Student: The target is the IIA component of a bacterial lichenan-specific phosphotransferase system. Its site is mostly helical, with an adjoining loop, and the design is a 73-residue minibinder.

Target: MSVEEISFQIILYGGNARTLAMEAMKHAKASEFELAEQKIEEANEEMSKAHRYQTDLIQGEIRGEEVELRLLLIHAQDHLMNAITVIDLAQEVIELHKKINLSKGDYYVKS

Starting binder: SAEEAKGMTRAGVWKLLPEVFWLLLIALRKSKDPETRKKLKEIADALDGMNGPPEEAVKALELREQLQEILAQ

Folding the sequences together gives this model.
Amino acid sequence: MSVEEISFQIILYGGNARTLAMEAMKHAKASEFELAEQKIEEANEEMSKAHRYQTDLIQGEIRGEEVELRLLLIHAQDHLMNAITVIDLAQEVIELHKKINLSKGDYYVKS
Amino acid sequence: SAEEAKGMTRAGVWKLLPEVFWLLLIALRKSKDPETRKKLKEIADALDGMNGPPEEAVKALELREQLQEILAQ
Repeated sequence: MSVEEISFQIILYGGNARTLAMEAMKHAKASEFELAEQKIEEANEEMSKAHRYQTDLIQGEIRGEEVELRLLLIHAQDHLMNAITVIDLAQEVIELHKKINLSKGDYYVKS
Repeated sequence: SAEEAKGMTRAGVWKLLPEVFWLLLIALRKSKDPETRKKLKEIADALDGMNGPPEEAVKALELREQLQEILAQ
């Protein structure tokens, strides 16, 4: 598999992970916390797939299969890091919504 | 650090793994010494075995430190 093909797979699975993390936040806004957590787990599974392609590059480099440092590979890292950031923030958003949802009864009942 | 590793989420571990990947690739390109390259292969095998759960944080930080030390030489 060429560096360009591997880079495309990293972009694909990173993009899938980012999309799933965005969906998790939509579920959290709707107080669907079990579904939100399921979407995060699916996002982590997509990240694992991207990681496999990335480590395959390193193993190839070790075996002497010289990795070409293409702009597409560098761009794929940007997609990967963006996905990671969105997942991290989505988990914080889920926890924030859980806390807000728990306290809503106290506010509305007291006021 | 061990404190940083304790607080790290799965997303935090994922952030660390691409950093280890780039440091490893750089080290492989700069290092011709067979003993150093043997160590880099061990690091590569460890990285390949990781899936990103939070319990891997300590190992990921160790790999980063080893690579930073190699590259500082």

Tutor: Every structure and outcome here is computed, and none is measured. Each variant is compared with the parent, the best design so far.

Student: Is there any binding benefit from leucine in place of both Trp14 and Ala44? Trp14, in the binder's first helix, rests against target Met47, Ser48, His51 and Ile84. Ala44, in the second, grazes target Ile58, Gln59 and Ile62.

Tutor: None, the pair is a predicted liability. No reliable binding arrangement emerges. Leucine may be too small to replace the broad ring, though crowding at 44 could contribute.

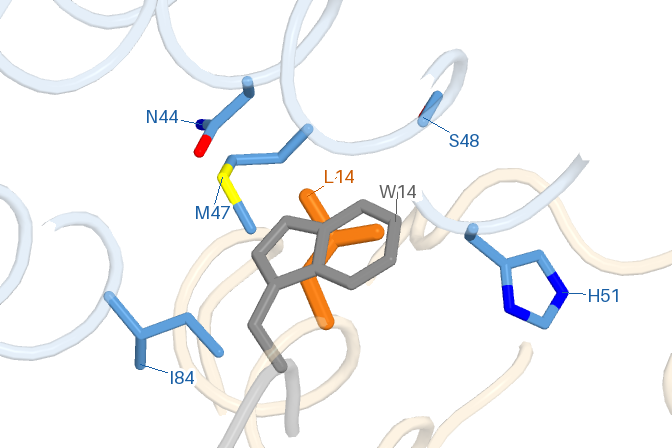
Leucine in place of Trp14, with the old side chain gray, the new one orange, and target residues including Met47, His51 and Ile84 blue. Dashes in these pictures mark polar contacts in a single prediction; a bond that most other predictions lack is treated as absent in the text.

Student: With histidine in place of both Lys15 and Arg29, is binding more or less avid? These first-helix residues touch target Ile84 and Glu61 respectively, Arg29 forming a salt bridge and also hydrogen-bonding to the target's Val67 backbone.

Tutor: Less avid, the prediction suggests, and the binder's placement becomes uncertain. Shorter and mostly neutral, histidine probably lacks the reach or charge for one or both sites.

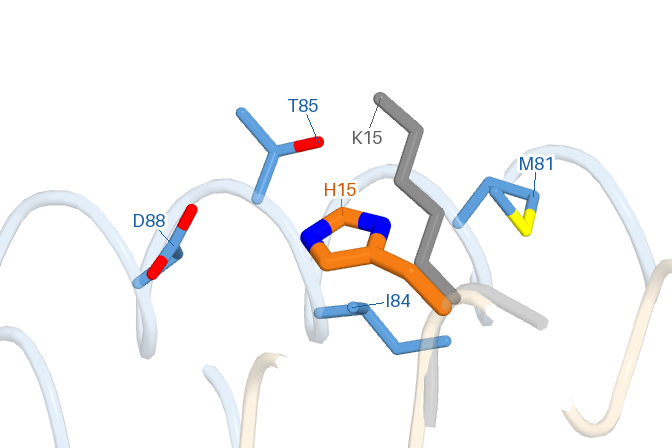
Histidine in place of Lys15, near target Met81, Ile84 and Asp88.

Student: What happens to affinity with glutamine in place of Leu17 and arginine in place of Leu24? These first-helix leucines meet target His51 and Ile58 respectively.

Tutor: Predicted affinity falls sharply, with no dependable docking. Burying polar groups costs them their water, a plausible penalty at either position.

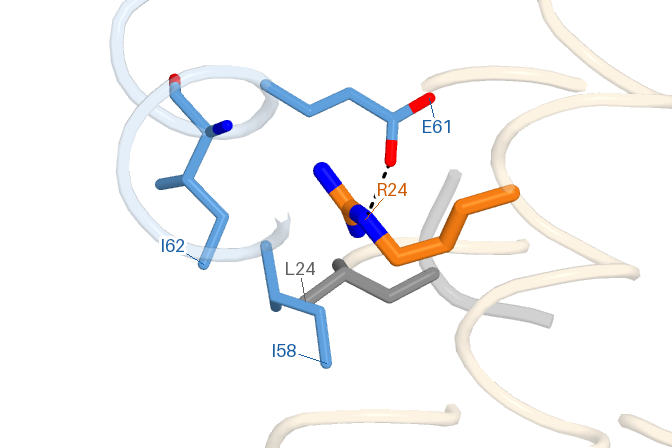
Arginine in place of Leu24, near target Ile58, Glu61 and Ile62.

Student: Any benefit from valine in place of Leu25 and arginine in place of Met50? Leu25 lies against target Ile58 and Glu61, while Met50, in a loop, hydrogen-bonds through its backbone to target His51 and Arg52.

Tutor: No, binding is predicted to suffer, and the complex is uncertain. Valine is shorter and less suited to helices, and arginine might repel target Arg52.

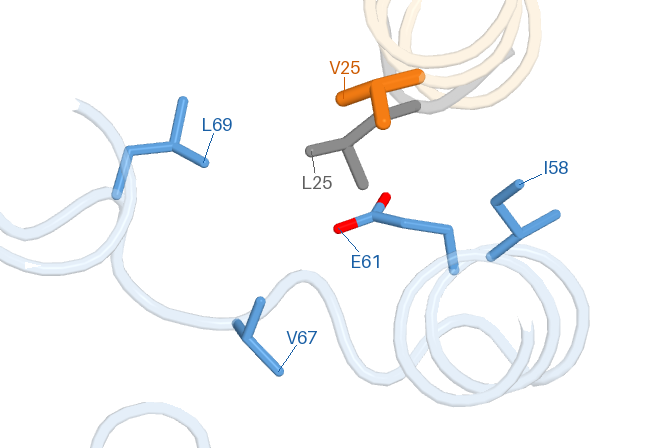
Valine in place of Leu25, near target Ile58, Glu61 and Leu69.

Student: Does serine in place of Phe21, with phenylalanine in place of Leu40, make binding more avid? Phe21 covers target Gln54, Leu57 and Ile58, while second-helix Leu40 brushes target Ile62.

Tutor: Modelled binding looks unchanged. Ser21 keeps only Ile58, Phe40 stays peripheral, and binder Asp48 loses its salt bridge to target Arg52. The contacts don't explain this tolerance.

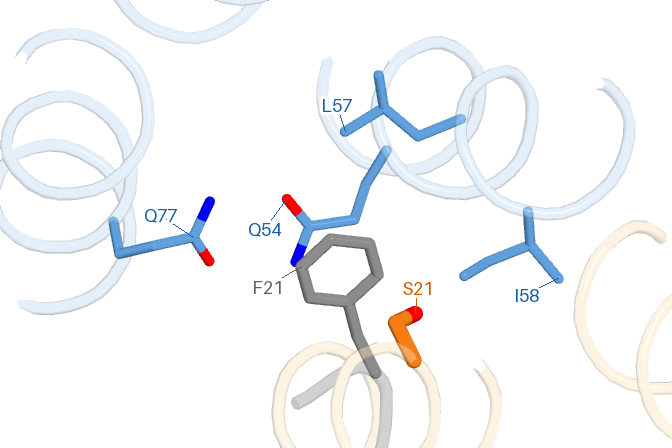
Serine in place of Phe21, near target Gln54, Leu57 and Ile58.

Student: How does affinity respond to glutamine in place of Arg10 and phenylalanine in place of Leu47? First-helix Arg10 pairs with target Glu41 and touches Asn44. Second-helix Leu47 touches target His51 and Thr55.

Tutor: Predicted affinity holds steady, so the parent stays. Gln10 trades the salt bridge for a hydrogen bond to Asn44, and Phe47 adds target Ile58. Losses elsewhere along the first helix may offset the gains.

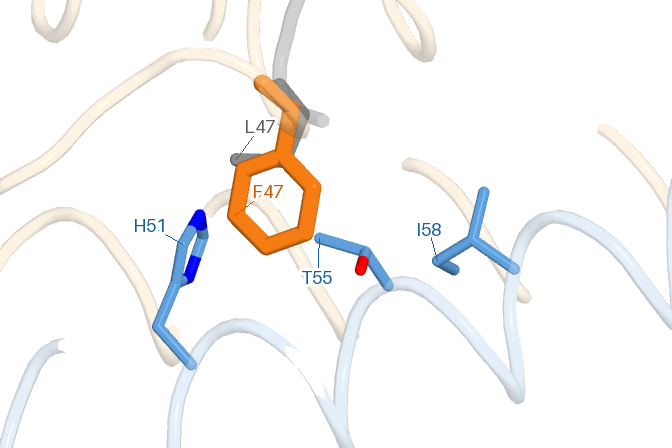
Phenylalanine in place of Leu47, near target His51, Thr55 and Ile58.

Student: Any benefit from arginine in place of Lys15 and alanine in place of Pro18? Both old residues touch target Ile84, and the proline also meets Met81.

Tutor: Yes, a predicted benefit, and this becomes the parent. Arg15 lies along Met81 and Ile84 and forms a salt bridge with target Asp88, while Ala18 makes little contact. The bridge may help, as may removing a proline from the helix.

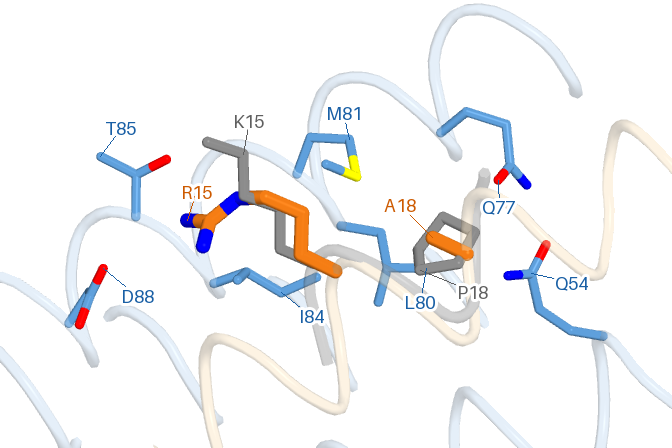
Arginine in place of Lys15 and alanine in place of Pro18, near target Met81, Ile84 and Asp88.

Student: Is binding more or less avid with glutamine in place of Phe21 and histidine in place of Leu47? The old pair covers target His51, Gln54, Thr55, Leu57 and Ile58.

Tutor: Far less avid, by prediction. Gln21 hydrogen-bonds to Gln54 but loses Leu57, and His47 loses Thr55. Reduced hydrophobic cover across both positions may be responsible, since the variant with serine at 21 holds up.

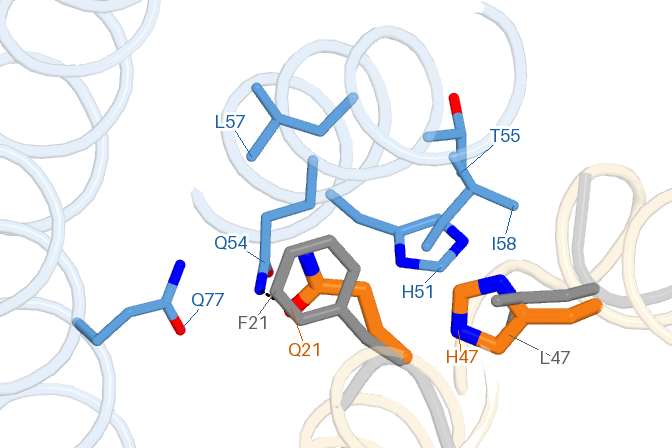
Glutamine in place of Phe21 and histidine in place of Leu47, near target His51, Gln54 and Ile58.

Student: What happens to affinity with asparagine in place of Trp14 and histidine in place of Trp22? Trp14 now also hydrogen-bonds to target Asn44, and Trp22 touches target Leu69 and hydrogen-bonds to Gln77.

Tutor: Computed affinity drops steeply, leaving no trustworthy complex. Smaller polar side chains probably cannot replace the surface these rings bury, though their shares are unresolved.

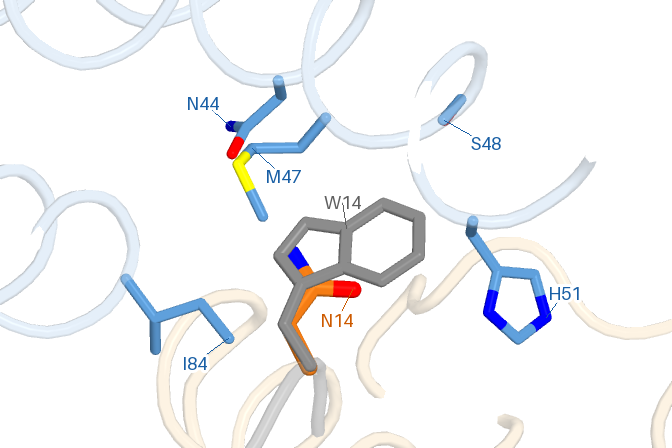
Asparagine in place of Trp14, near target Asn44, Met47 and Ile84.

Student: Any gain from histidine in place of Leu28 and tyrosine in place of Asp45? First-helix Leu28 meets target Glu61 and Ile62, and second-helix Asp45 skims target Gln59.

Tutor: No predicted benefit, no harm. His28 adds a hydrogen bond to Glu61, and Tyr45 settles against Gln59. Extra contacts at exposed positions may merely replace those with water.

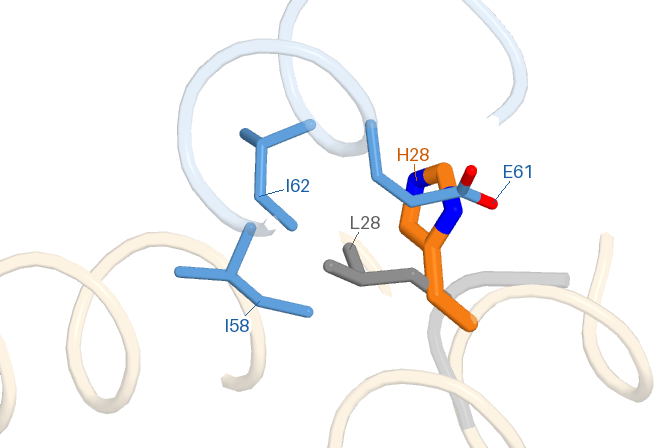
Histidine in place of Leu28, near target Glu61 and Ile62.

Student: With serine in place of Trp22 and tyrosine in place of Leu24, is binding tighter or looser? The tryptophan contacts target Leu69 and Gln77, the leucine Ile58.

Tutor: Much looser in the prediction, with no convincing placement. Serine may leave a gap, or tyrosine may crowd Ile58.

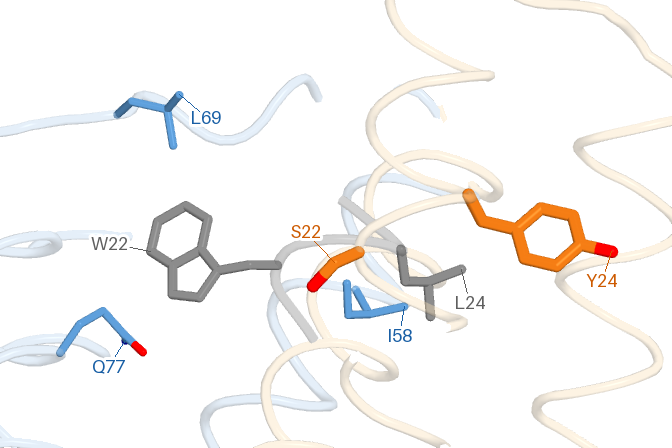
Serine in place of Trp22 and tyrosine in place of Leu24, laid onto the parent's pose near target Ile58, Leu69 and Gln77.

Student: What about affinity with alanine in place of Phe21 and tyrosine in place of Leu47? The originals still cover the target's helix from His51 to Ile58.

Tutor: Predicted affinity falls. Ala21 scarcely reaches the target, and Tyr47 keeps His51 but loses Thr55. Again, giving up packing at both positions may be the cost.

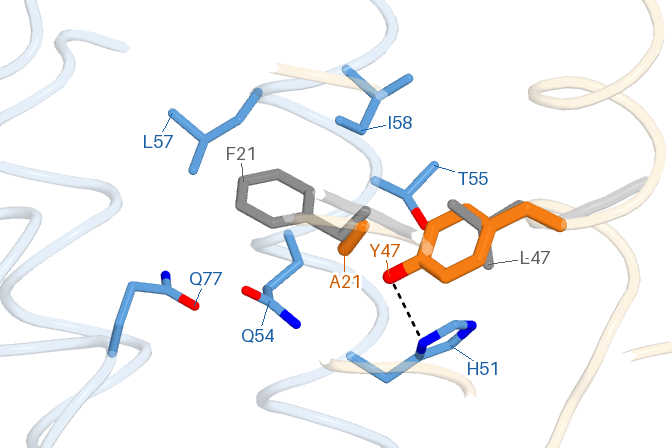
Alanine in place of Phe21 and tyrosine in place of Leu47, near target His51, Thr55 and Ile58.

Student: Any benefit from glutamate in place of Pro53, in the loop, and asparagine in place of Leu63, in the third helix? Neither old residue steadily touches the target.

Tutor: Yes, a predicted benefit, and both carry forward. The new residues make no steady target contact either, so contacts don't explain it.

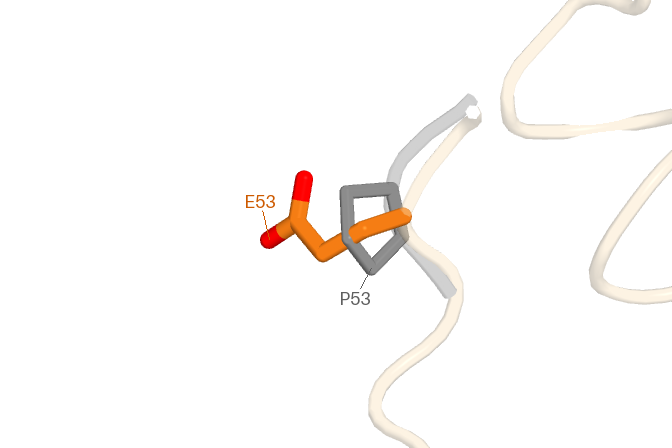
Glutamate in place of Pro53, with no target residue close enough to draw.

Student: Is binding more or less avid with asparagine in place of Leu47 and threonine in place of Asp48? Leu47 touches target His51 and Thr55, while Asp48 pairs with target Arg52 and hydrogen-bonds to Thr55.

Tutor: Apparently neither, as modelled. Packing at 47 and the salt bridge disappear, but both backbone hydrogen bonds survive. Those, and a new bond from Thr48 to target Gln59, may suffice.

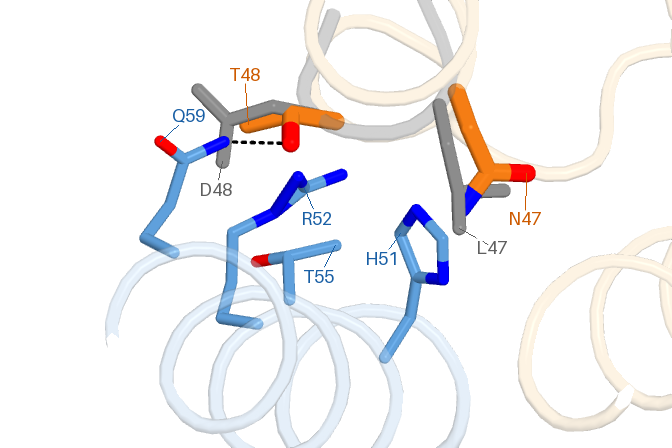
Asparagine in place of Leu47 and threonine in place of Asp48, near target His51, Arg52 and Gln59.

Student: What happens to affinity with lysine in place of Asp48 and tyrosine in place of Met50? Both old residues bond to target Arg52.

Tutor: It is expected to hold steady. Both lose Arg52, though Lys48 still touches target Thr55 and Tyr50 keeps its backbone bond to target His51. The Arg52 bonds therefore seem dispensable.

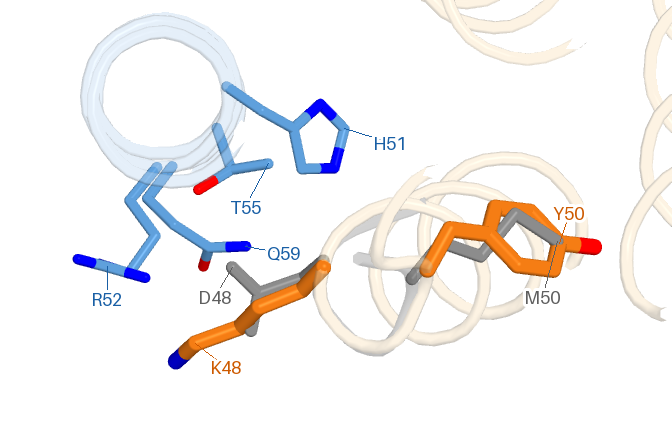
Lysine in place of Asp48 and tyrosine in place of Met50, near target His51, Arg52 and Thr55.

Student: Any benefit from phenylalanine in place of Leu47 and glutamate in place of Leu61? Leu47 meets target His51 and Thr55, while Leu61, in the binder's third helix, has no lasting target contact.

Tutor: Yes, predicted binding improves, making this the parent. Phe47 rests on target His51 and Gln54, the glutamate has no steady target partner, and binder Arg29 gains target Glu66. The ring may fit better, but its earlier pairing is neutral, so it cannot take sole credit.

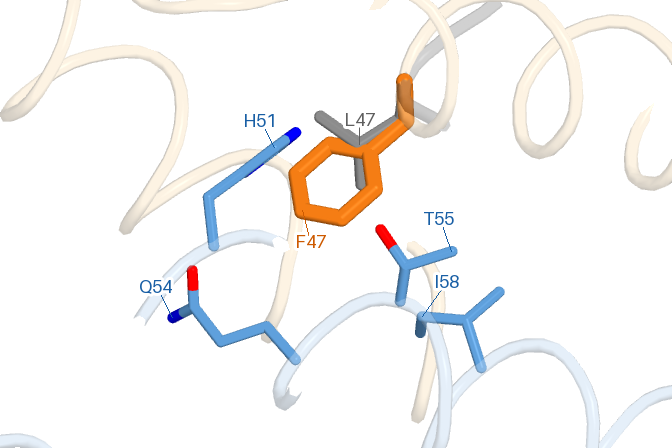
Phenylalanine in place of Leu47, near target His51, Gln54 and Thr55.

Student: Is binding more or less avid with tyrosine in place of Arg15 and glutamine in place of Met50? Arg15 touches target Met81 and Ile84 and pairs with Asp88. The Met50 backbone bonds to target His51 and Arg52.

Tutor: Less avid, the prediction suggests. Gln50 keeps those bonds, and Tyr15 keeps the packing and hydrogen-bonds to target Thr85. The lost Asp88 salt bridge is the likeliest cause.

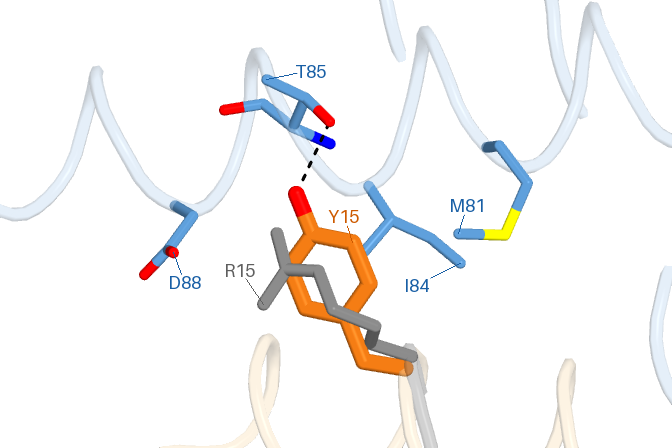
Tyrosine in place of Arg15, near target Ile84, Thr85 and Asp88.

Student: Which design is best overall?

Tutor: The one carrying Arg15, Ala18, Phe47, Glu53, Glu61 and Asn63, predicted to be far better than the start, with a confidently modelled interface.

Final binder: SAEEAKGMTRAGVWRLLAEVFWLLLIALRKSKDPETRKKLKEIADAFDGMNGEPEEAVKAEENREQLQEILAQ

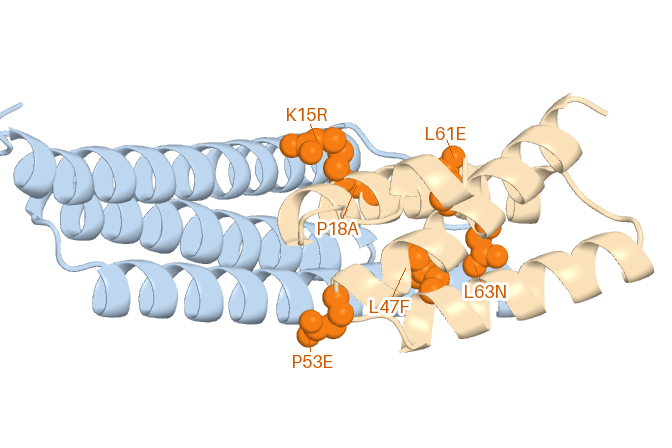
The final complex, with the target pale blue, the binder pale orange, and side chains that differ from the start as orange spheres.

Student: What does this target want from a binder?

Tutor: The predictions favor a hydrophobic face on the first helix: Trp14 against target Met47, His51 and Ile84, Trp22 by target Gln77, and Leu24 and Leu25 on target Ile58. Flanking it, Arg15 and Arg29 pair with target Asp88 and Glu61. They also favor hydrophobic bulk at binder position 21 or 47, with phenylalanine at both in the best design, while positions 10, 28, 45 and 48 appear tolerant.

Because substitutions come in pairs, individual roles remain inferences. Still, the predictions argue against shrinking the tryptophans, putting bulky polar groups at 24, removing the positive charge at 15, or weakening the packing at 21 and 47 together.